The target is a DUF6915 family protein from Candidatus Rhodoblastus alkanivorans.

Target sequence: MSHAHFHAQSSARRFGGAPDDYLAIHQWFDATKEMWADARHRALRHHSQGIFECERQFGVTIPNAAGKDVPVRLIGEQHIMEDCGGIIPTVADWLSAIRFEPWMNFGYRRSLAVEQGDRAAPVPNARRENKPPARVIQSAHTASPSNVAPKFRAPKFRAPEPSAPEPYARDITRIRRRVATHASLEF

Starting minibinder: MRLFKRPIDREMYYIVLNDARRRGLTIDDLPEIFEAFLRLYQAVFPDVPEERIREIFDVPLARQALAR

Structure prediction before any mutation:
């Protein structure tokens, strides 16, 4: 049974219908293994952009055998979370895991960052950490969620309160740069 | 065909949603999650009104995403 069939069975359990309703979407996410034999092929589609392209390929919803319109975004989220340990990486998350090689930046010349005044320090390849800003201050508002319940487990963590530093500062900087670049290229 | 969201809007959405999941936030925390998205979105696109950002966030889909 292919890996895509396991995902399709999961989608049917979550959204109803039959596994065949979802198989094409899951095969689409995994089709990039034809380009690269190990799990790194997932860098091509297992991310936030891949979910967007999945919707462009299959539509915003698909009908299932139970007569429901299932959001393709949720099917894609499930596929990626099942493969990526419960998260949905961004493109930047994948790129941060790629070893920098000098040929990747040949066109920009290494000195460009120095001339633009980024940092005088000569460690050009050390700054790229996409460590999850996710450890955004653990702002706890109620230390324990709540409840109790015999079957419910209270979530224990509560994010730190609003005095937290800019929780997405690195993401904001990266995204602003990307927006500026695209606007410039639209000419 | 109409696309309400650009790829960059979707990326910002998952930045916030992944953070919410790591913190164990639930459907009951959806206002806090939307507030985080609003702040992130306006930091990138300061002229976009909140009403438009609320449409982009798509509360019904976010509720389904947090339903587990």

All structures and binding outcomes here are computational estimates, and none has been measured.

The first variant, R10Y/R68Q, changed arginines in the binder's first helix and at its C-terminus; their contacts were unknown, since the start could not be placed reliably. With these swaps, the predicted interaction was greatly reinforced, and the variant became the incumbent. Tyr10 lay against target Ser48, Ile51 and Phe52 and hydrogen-bonded to Glu55 and Arg73, while Gln68 rested on target Arg14. Tyrosine plausibly suited this patch by offering a ring to its greasy part and a hydroxyl to its charged part.

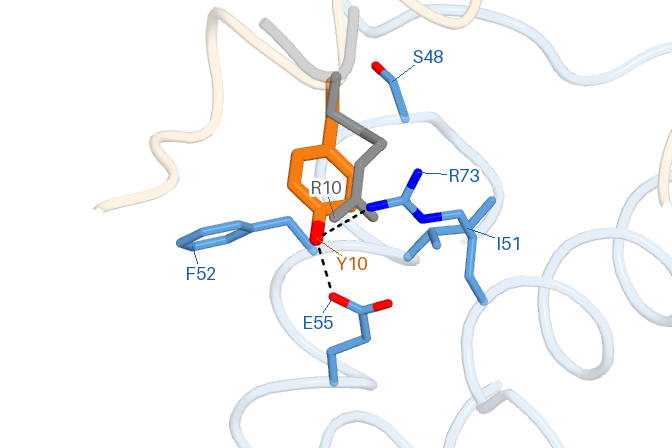
R10Y, with the old side chain gray, the new one orange, and target Ser48, Ile51, Phe52, Glu55 and Arg73 blue. These views use one predicted model apiece and draw its polar contacts as dashes; the description keeps to bonds found in a majority of the models.

Y10R/M12A/Q68R restored both arginines and trimmed binder Met12, which touched target Ile175. The modelled interaction suffered badly. In a shifted pose, Arg10 hydrogen-bonded to target Gln49 but missed Ile51, Glu55 and Arg73, and Arg68 found no steady partner. Ala12 still reached target Ile175, so the reversions were the likelier cause.

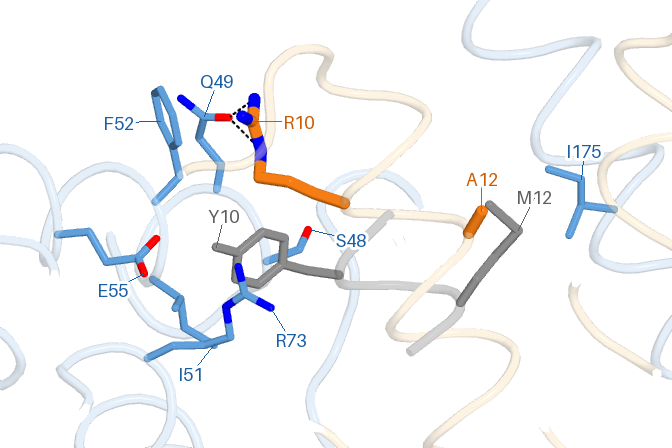
Y10R and M12A with target Gln49, Phe52, Glu55, Arg73 and Ile175.

P7I/Y13D/A65H replaced a proline lying on target Gln49 and Phe52, a tyrosine grazing Arg73 and Glu77, and an alanine grazing Arg14, Leu74 and Glu77. Predicted affinity was compromised. Ile7 kept the proline's partners, Asp13 formed a salt bridge with target Arg73, and His65 reached Met81, Ile87 and Ile88. However, binder Glu11 lost hydrogen bonds to target Ser48 and the Val91 backbone, which may have outweighed those gains.

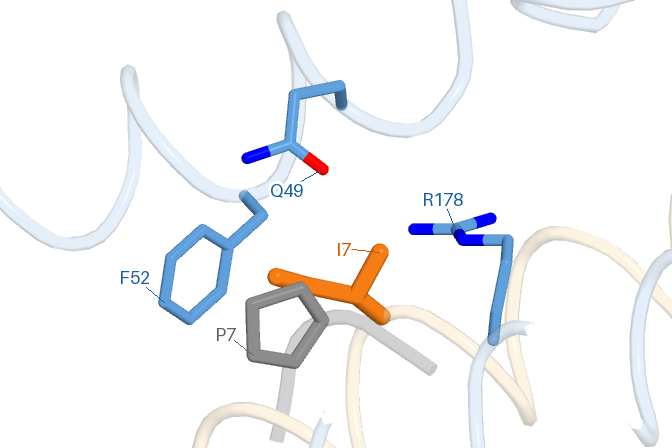
P7I with target Gln49, Phe52 and Arg178.

I8L/L40M/A65S changed Ile8, on target Ile175 and Arg178; Leu40, on target Tyr168 and Ile172; and the lightly engaged Ala65 in the fourth helix. The swaps together reinforced the computed interaction and were carried forward. Leu8 met target Ile175 and Val179, Met40 only brushed the surface, and Ser65 hydrogen-bonded to target Glu77. Binder Gln68 also bonded to Glu77, and Tyr13 and the Ile56 backbone engaged target Arg73. This richer polar network was a plausible source of the gain.

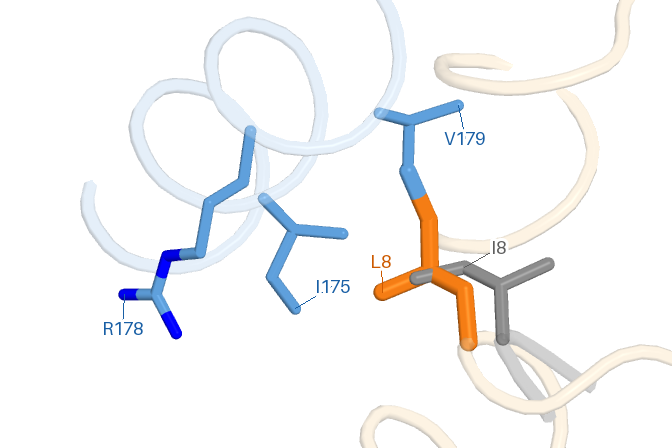
I8L with target Ile175, Arg178 and Val179.

In E11S/I15H/R21I, the best-connected residue replaced was Glu11, which hydrogen-bonded to target Ser48 and the backbone of Val91 and Ala92. Binder Ile15 and Arg21 only skimmed the target, near Thr90 and Met81 respectively. The predicted interaction suffered severely, leaving no trustworthy pose. A carboxylate is well suited to backbone amides, and serine was probably too short to substitute.

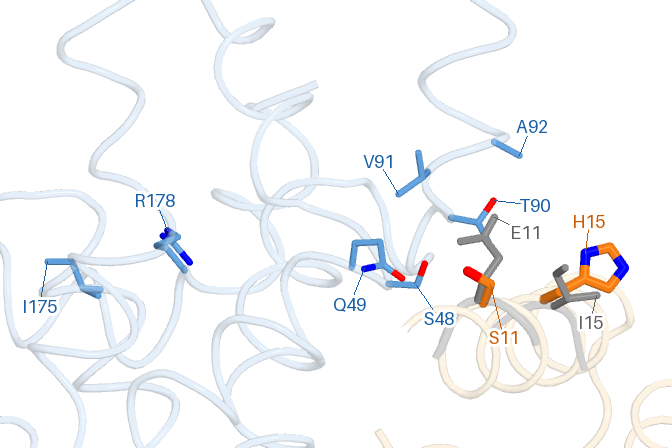
E11S and I15H with target Ser48, Thr90, Val91, Ala92 and Ile175.

E11R/M40E/A43F reversed that glutamate's charge and changed two second-helix residues: Met40, grazing target Ile172 and Ile175, and Ala43, which touched Ile172 and bonded through its backbone to Arg176. Expected affinity fell. The binder moved, with Glu40 on target Ile172 and Phe43 on Arg176. Arg11 touched Thr90 but made none of the glutamate's hydrogen bonds, as one would expect of a donor replacing an acceptor.

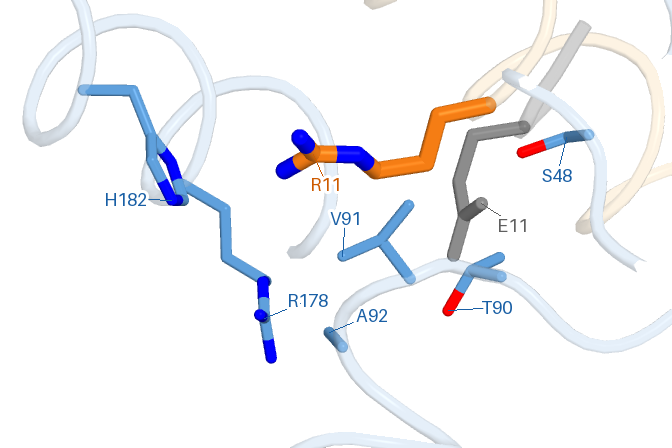
E11R with target Ser48, Thr90, Val91 and Ala92.

E11S/I15S/D19Q shortened Glu11 and the marginal Ile15, and replaced Asp19, which had no regular target partner. These swaps undermined the modelled interaction. In an altered pose, Ser11 kept the bond to target Ser48, Ser15 brushed Thr90, and Gln19 stayed free. The missing bonds to the target's Val91–Ala92 backbone again looked like the cost.

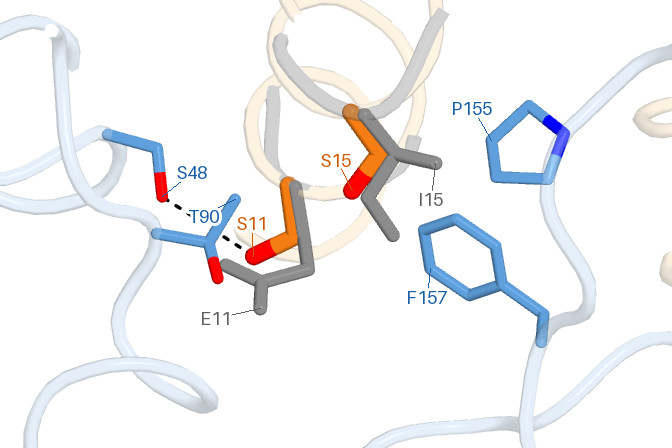
E11S and I15S with target Ser48 and Thr90, the old binder laid onto the new pose.

E11A/Q64A/S65E removed the Glu11 carboxylate, cut back Gln64, which lay on target Leu74, and replaced Ser65, a partner of target Glu77. The computed interaction suffered heavily, and no reliable placement emerged. Alanine's side chain cannot hydrogen-bond, and Glu65 would have put one acid beside another, so either could have been responsible.

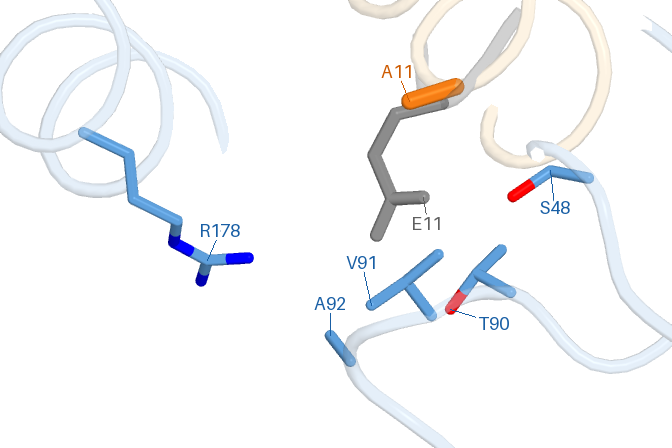
E11A with target Ser48, Thr90, Val91 and Ala92, the variant laid onto the earlier design's pose.

R6Y/Y14R/Q64V changed Arg6, at the edge of target Phe52, along with Gln64 and Tyr14. That first-helix tyrosine sat against target Ser48, Ile51 and Ile88 and hydrogen-bonded to Glu77. Predicted affinity was severely compromised, with no dependable pose. Arginine might have paired with Glu77, but was probably a poor replacement for a ring between isoleucines.

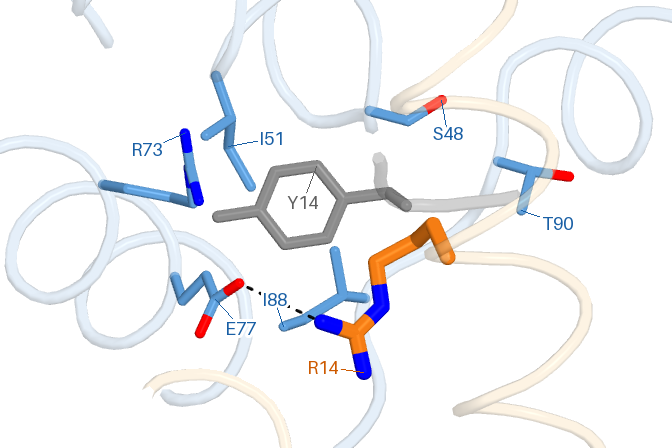
Y14R with target Ser48, Ile51, Glu77 and Ile88.

K5D/A67V/Q68R altered both ends of the binder. Lys5 formed a salt bridge with target Glu55, albeit near Arg73; Ala67 grazed target Arg14; and Gln68 hydrogen-bonded to Arg14 and Glu77. The swaps greatly undermined the predicted interaction. Asp5 merely brushed target Phe52, Val67 held nothing, and Arg68 moved to Met81. Both ends had lost polar contacts, probably because Asp5 matched the charge of target Glu55 and Arg68 that of target Arg14.

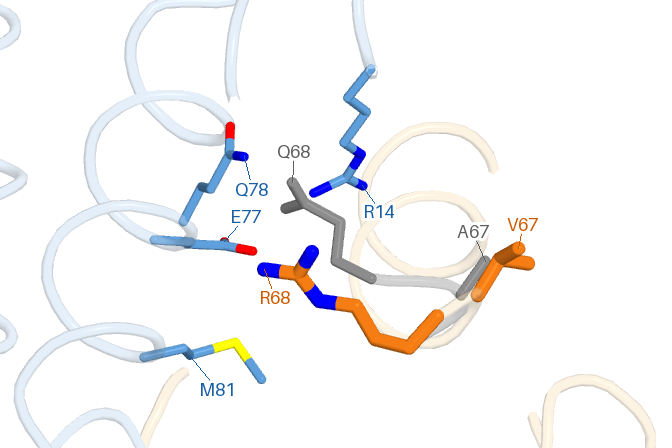
Q68R and A67V with target Arg14, Glu77 and Met81, the old binder laid onto the new pose.

Y14M/Q64A/A67L took the ring away from target Ile51 and Ile88, and changed the binder residues beside target Leu74 and Arg14. The modelled interaction suffered greatly, and the binder could not be placed with confidence. Methionine is greasy but has no hydroxyl for Glu77. Still, both variants at position 14 also lost Gln64, so the tyrosine's share remained uncertain.

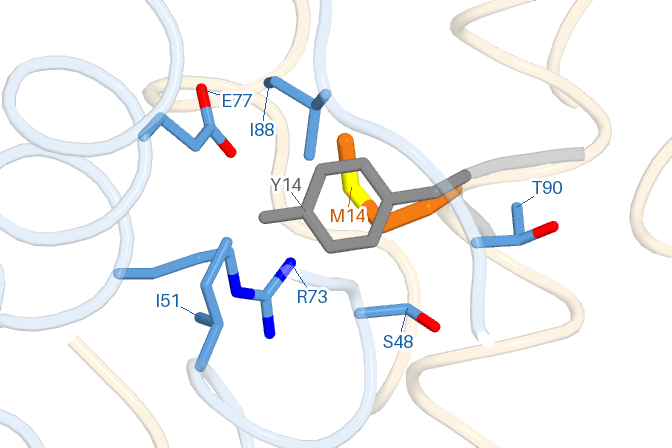
Y14M with target Ile51, Glu77 and Ile88, the variant laid onto the earlier design's pose.

Y10R/S65A removed the hydroxyls serving target Glu55 and Arg73, and Glu77, respectively. Computed affinity dropped sharply. The pose changed, Arg10 again bonded to target Gln49, and Ala65 only skimmed Glu77. Binder Lys5 also lost its salt bridge, suggesting that Tyr10 had helped hold its neighbours in register.

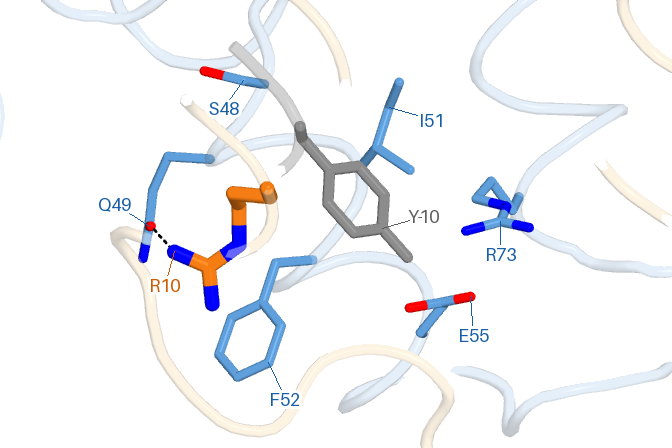
Y10R with target Gln49, Phe52, Glu55 and Arg73.

N18H/R39L replaced Asn18, hydrogen-bonded to the backbone of target Ile88, and Arg39, which grazed target Ile172. With these swaps, the predicted interaction was undermined. The binder shifted, leaving His18 against target Ile87 and Leu39 loosely near Arg176 and Val179. Asparagine's compact amide apparently suited that backbone better than a ring did.

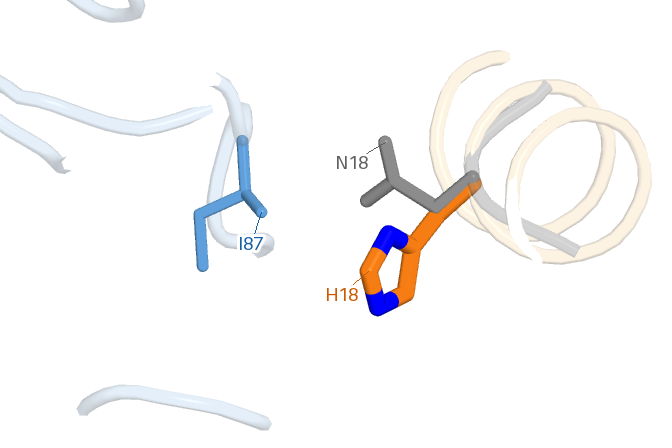
N18H with target Ile87, the old binder laid onto the new pose.

R2Y/R39G/Q42R involved Arg2 in the N-terminal loop and Arg39 and Gln42 in the second helix, of which only Arg39 even brushed the target. The modelled interaction benefited, and this variant became the incumbent. The pose shifted, but none of the new residues touched the target steadily, so their contacts did not explain the gain.

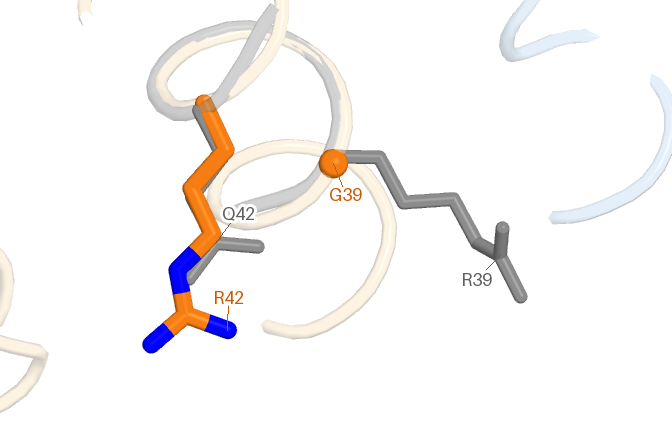
R39G and Q42R, the old binder laid onto the new pose, with no target residue close enough to draw.

Y13K/I15M/R23G changed Tyr13, which lay on target Arg73; Ile15, skimming target Thr90, Ile175 and Val179; and the unengaged Arg23. Expected affinity was badly compromised. In a new pose, Met15 reached target Thr90, Arg178 and His182, and the Gly23 backbone bonded to that of Asp171. But Lys13 brought positive charge up to target Arg73, which lost its bond to the binder's Ile56 backbone, so repulsion was a likely contributor.

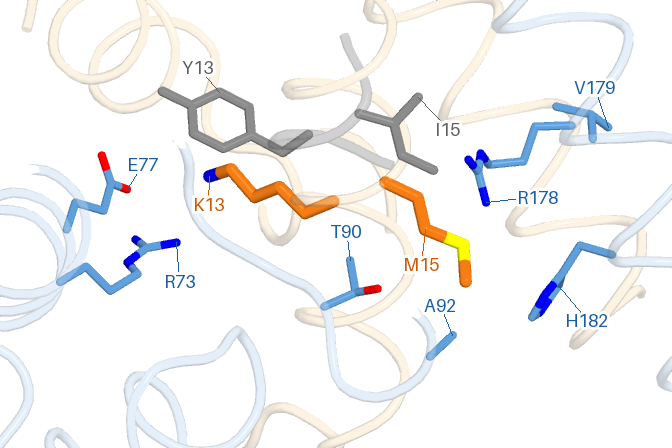
I15M and Y13K with target Arg73, Thr90, Arg178 and His182.

K5R/N18L/I33L altered the partners of target Glu55 and the Ile88 backbone, plus an isoleucine with no steady target contact. The swaps strongly undermined the computed interaction. Although the pose moved, Arg5 kept the salt bridge and Leu33 stayed clear. Leu18 only grazed target Ile87 and Asp93, making the lost backbone hydrogen bond the chief suspect.

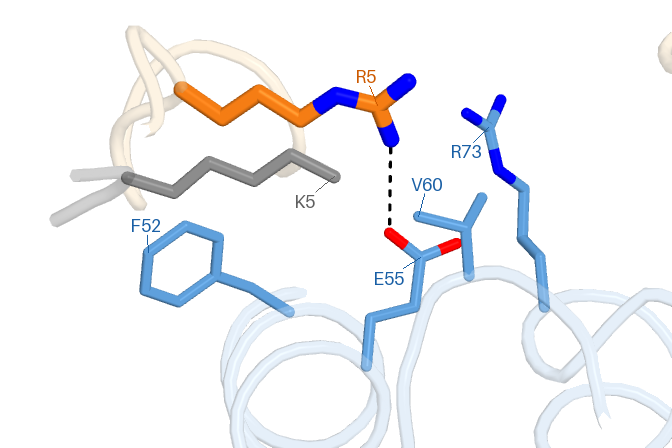
K5R with target Phe52, Glu55 and Arg73.

R6Q/I15T/E32D changed Arg6 and Ile15, in light contact with target Phe52 and the Thr90 region respectively, and Glu32, which had no steady partner. The predicted interaction was essentially unaffected, and the incumbent stayed. Despite a shift in pose, Gln6 and Thr15 remained marginal and Asp32 unengaged, so these side chains probably carried little of the interface.

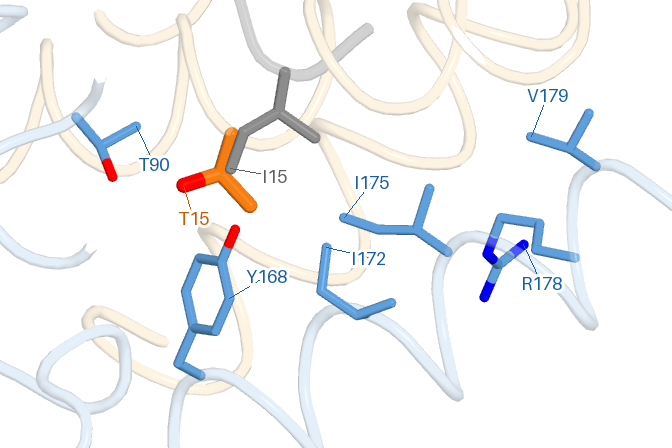
I15T with target Thr90, Ile175 and Val179.

K5F/E11S/M40F replaced the lysine paired with target Glu55; Glu11, by now also hydrogen-bonded to target Thr90; and Met40, now seated on target Ile175 and Val179. Modelled affinity fell steeply. The binder shifted, Phe5 lay on target Phe52, and Phe40 kept the methionine's partners, but Ser11 hydrogen-bonded only to Ser48. Aromatic packing apparently could not repay the lost salt bridge and backbone bonds.

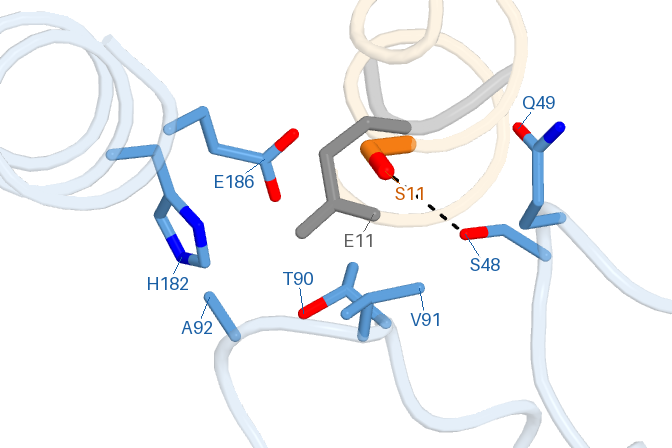
E11S with target Ser48, Thr90, Val91 and Ala92.

The best design overall was the R2Y/R39G/Q42R variant, which also carried R10Y/R68Q and I8L/L40M/A65S. It had a confidently modelled interface and was predicted to bind far better than the start.

Final sequence: MYLFKRPLDYEMYYIVLNDARRRGLTIDDLPEIFEAFLGMYRAVFPDVPEERIREIFDVPLARQSLAQ

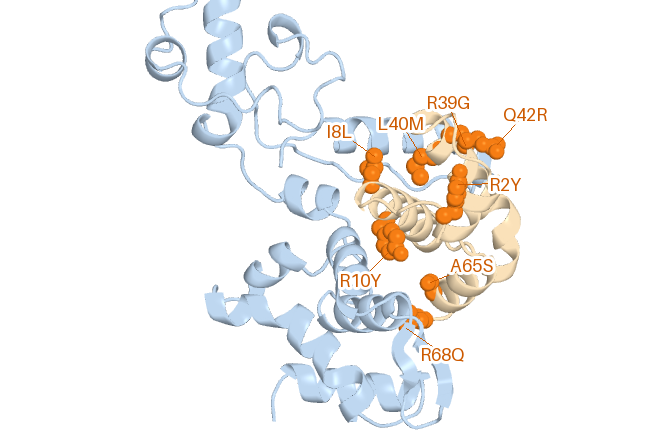
The final complex, target pale blue and binder pale orange, with side chains that differ from the start as orange spheres.

The predictions favored a first helix that combined rings with well-placed hydrogen bonds: Tyr10 across target Ile51, Phe52, Glu55 and Arg73; Glu11 at Ser48, Thr90 and the Val91–Ala92 backbone; Tyr14 between Ile51, Glu77 and Ile88; and Asn18 at the Ile88 backbone. They also favored positive charge at binder position 5 for target Glu55, Tyr13 against Arg73, and neutral polar side chains at 65 and 68 for Glu77 and Arg14. Hydrophobic support came from binder Pro7 on target Phe52, Met40 on Ile175 and Val179, and Leu61 on Pro71 and Leu74, with Gln64 alongside.

Since swaps always came in groups, these preferences remained inferences. The models argued against shortening Glu11 or reversing its charge, removing the tyrosines or Asn18, putting positive charge at binder positions 10, 13 or 68, placing an acid at 5 or 65, and trading hydrogen bonds for extra packing.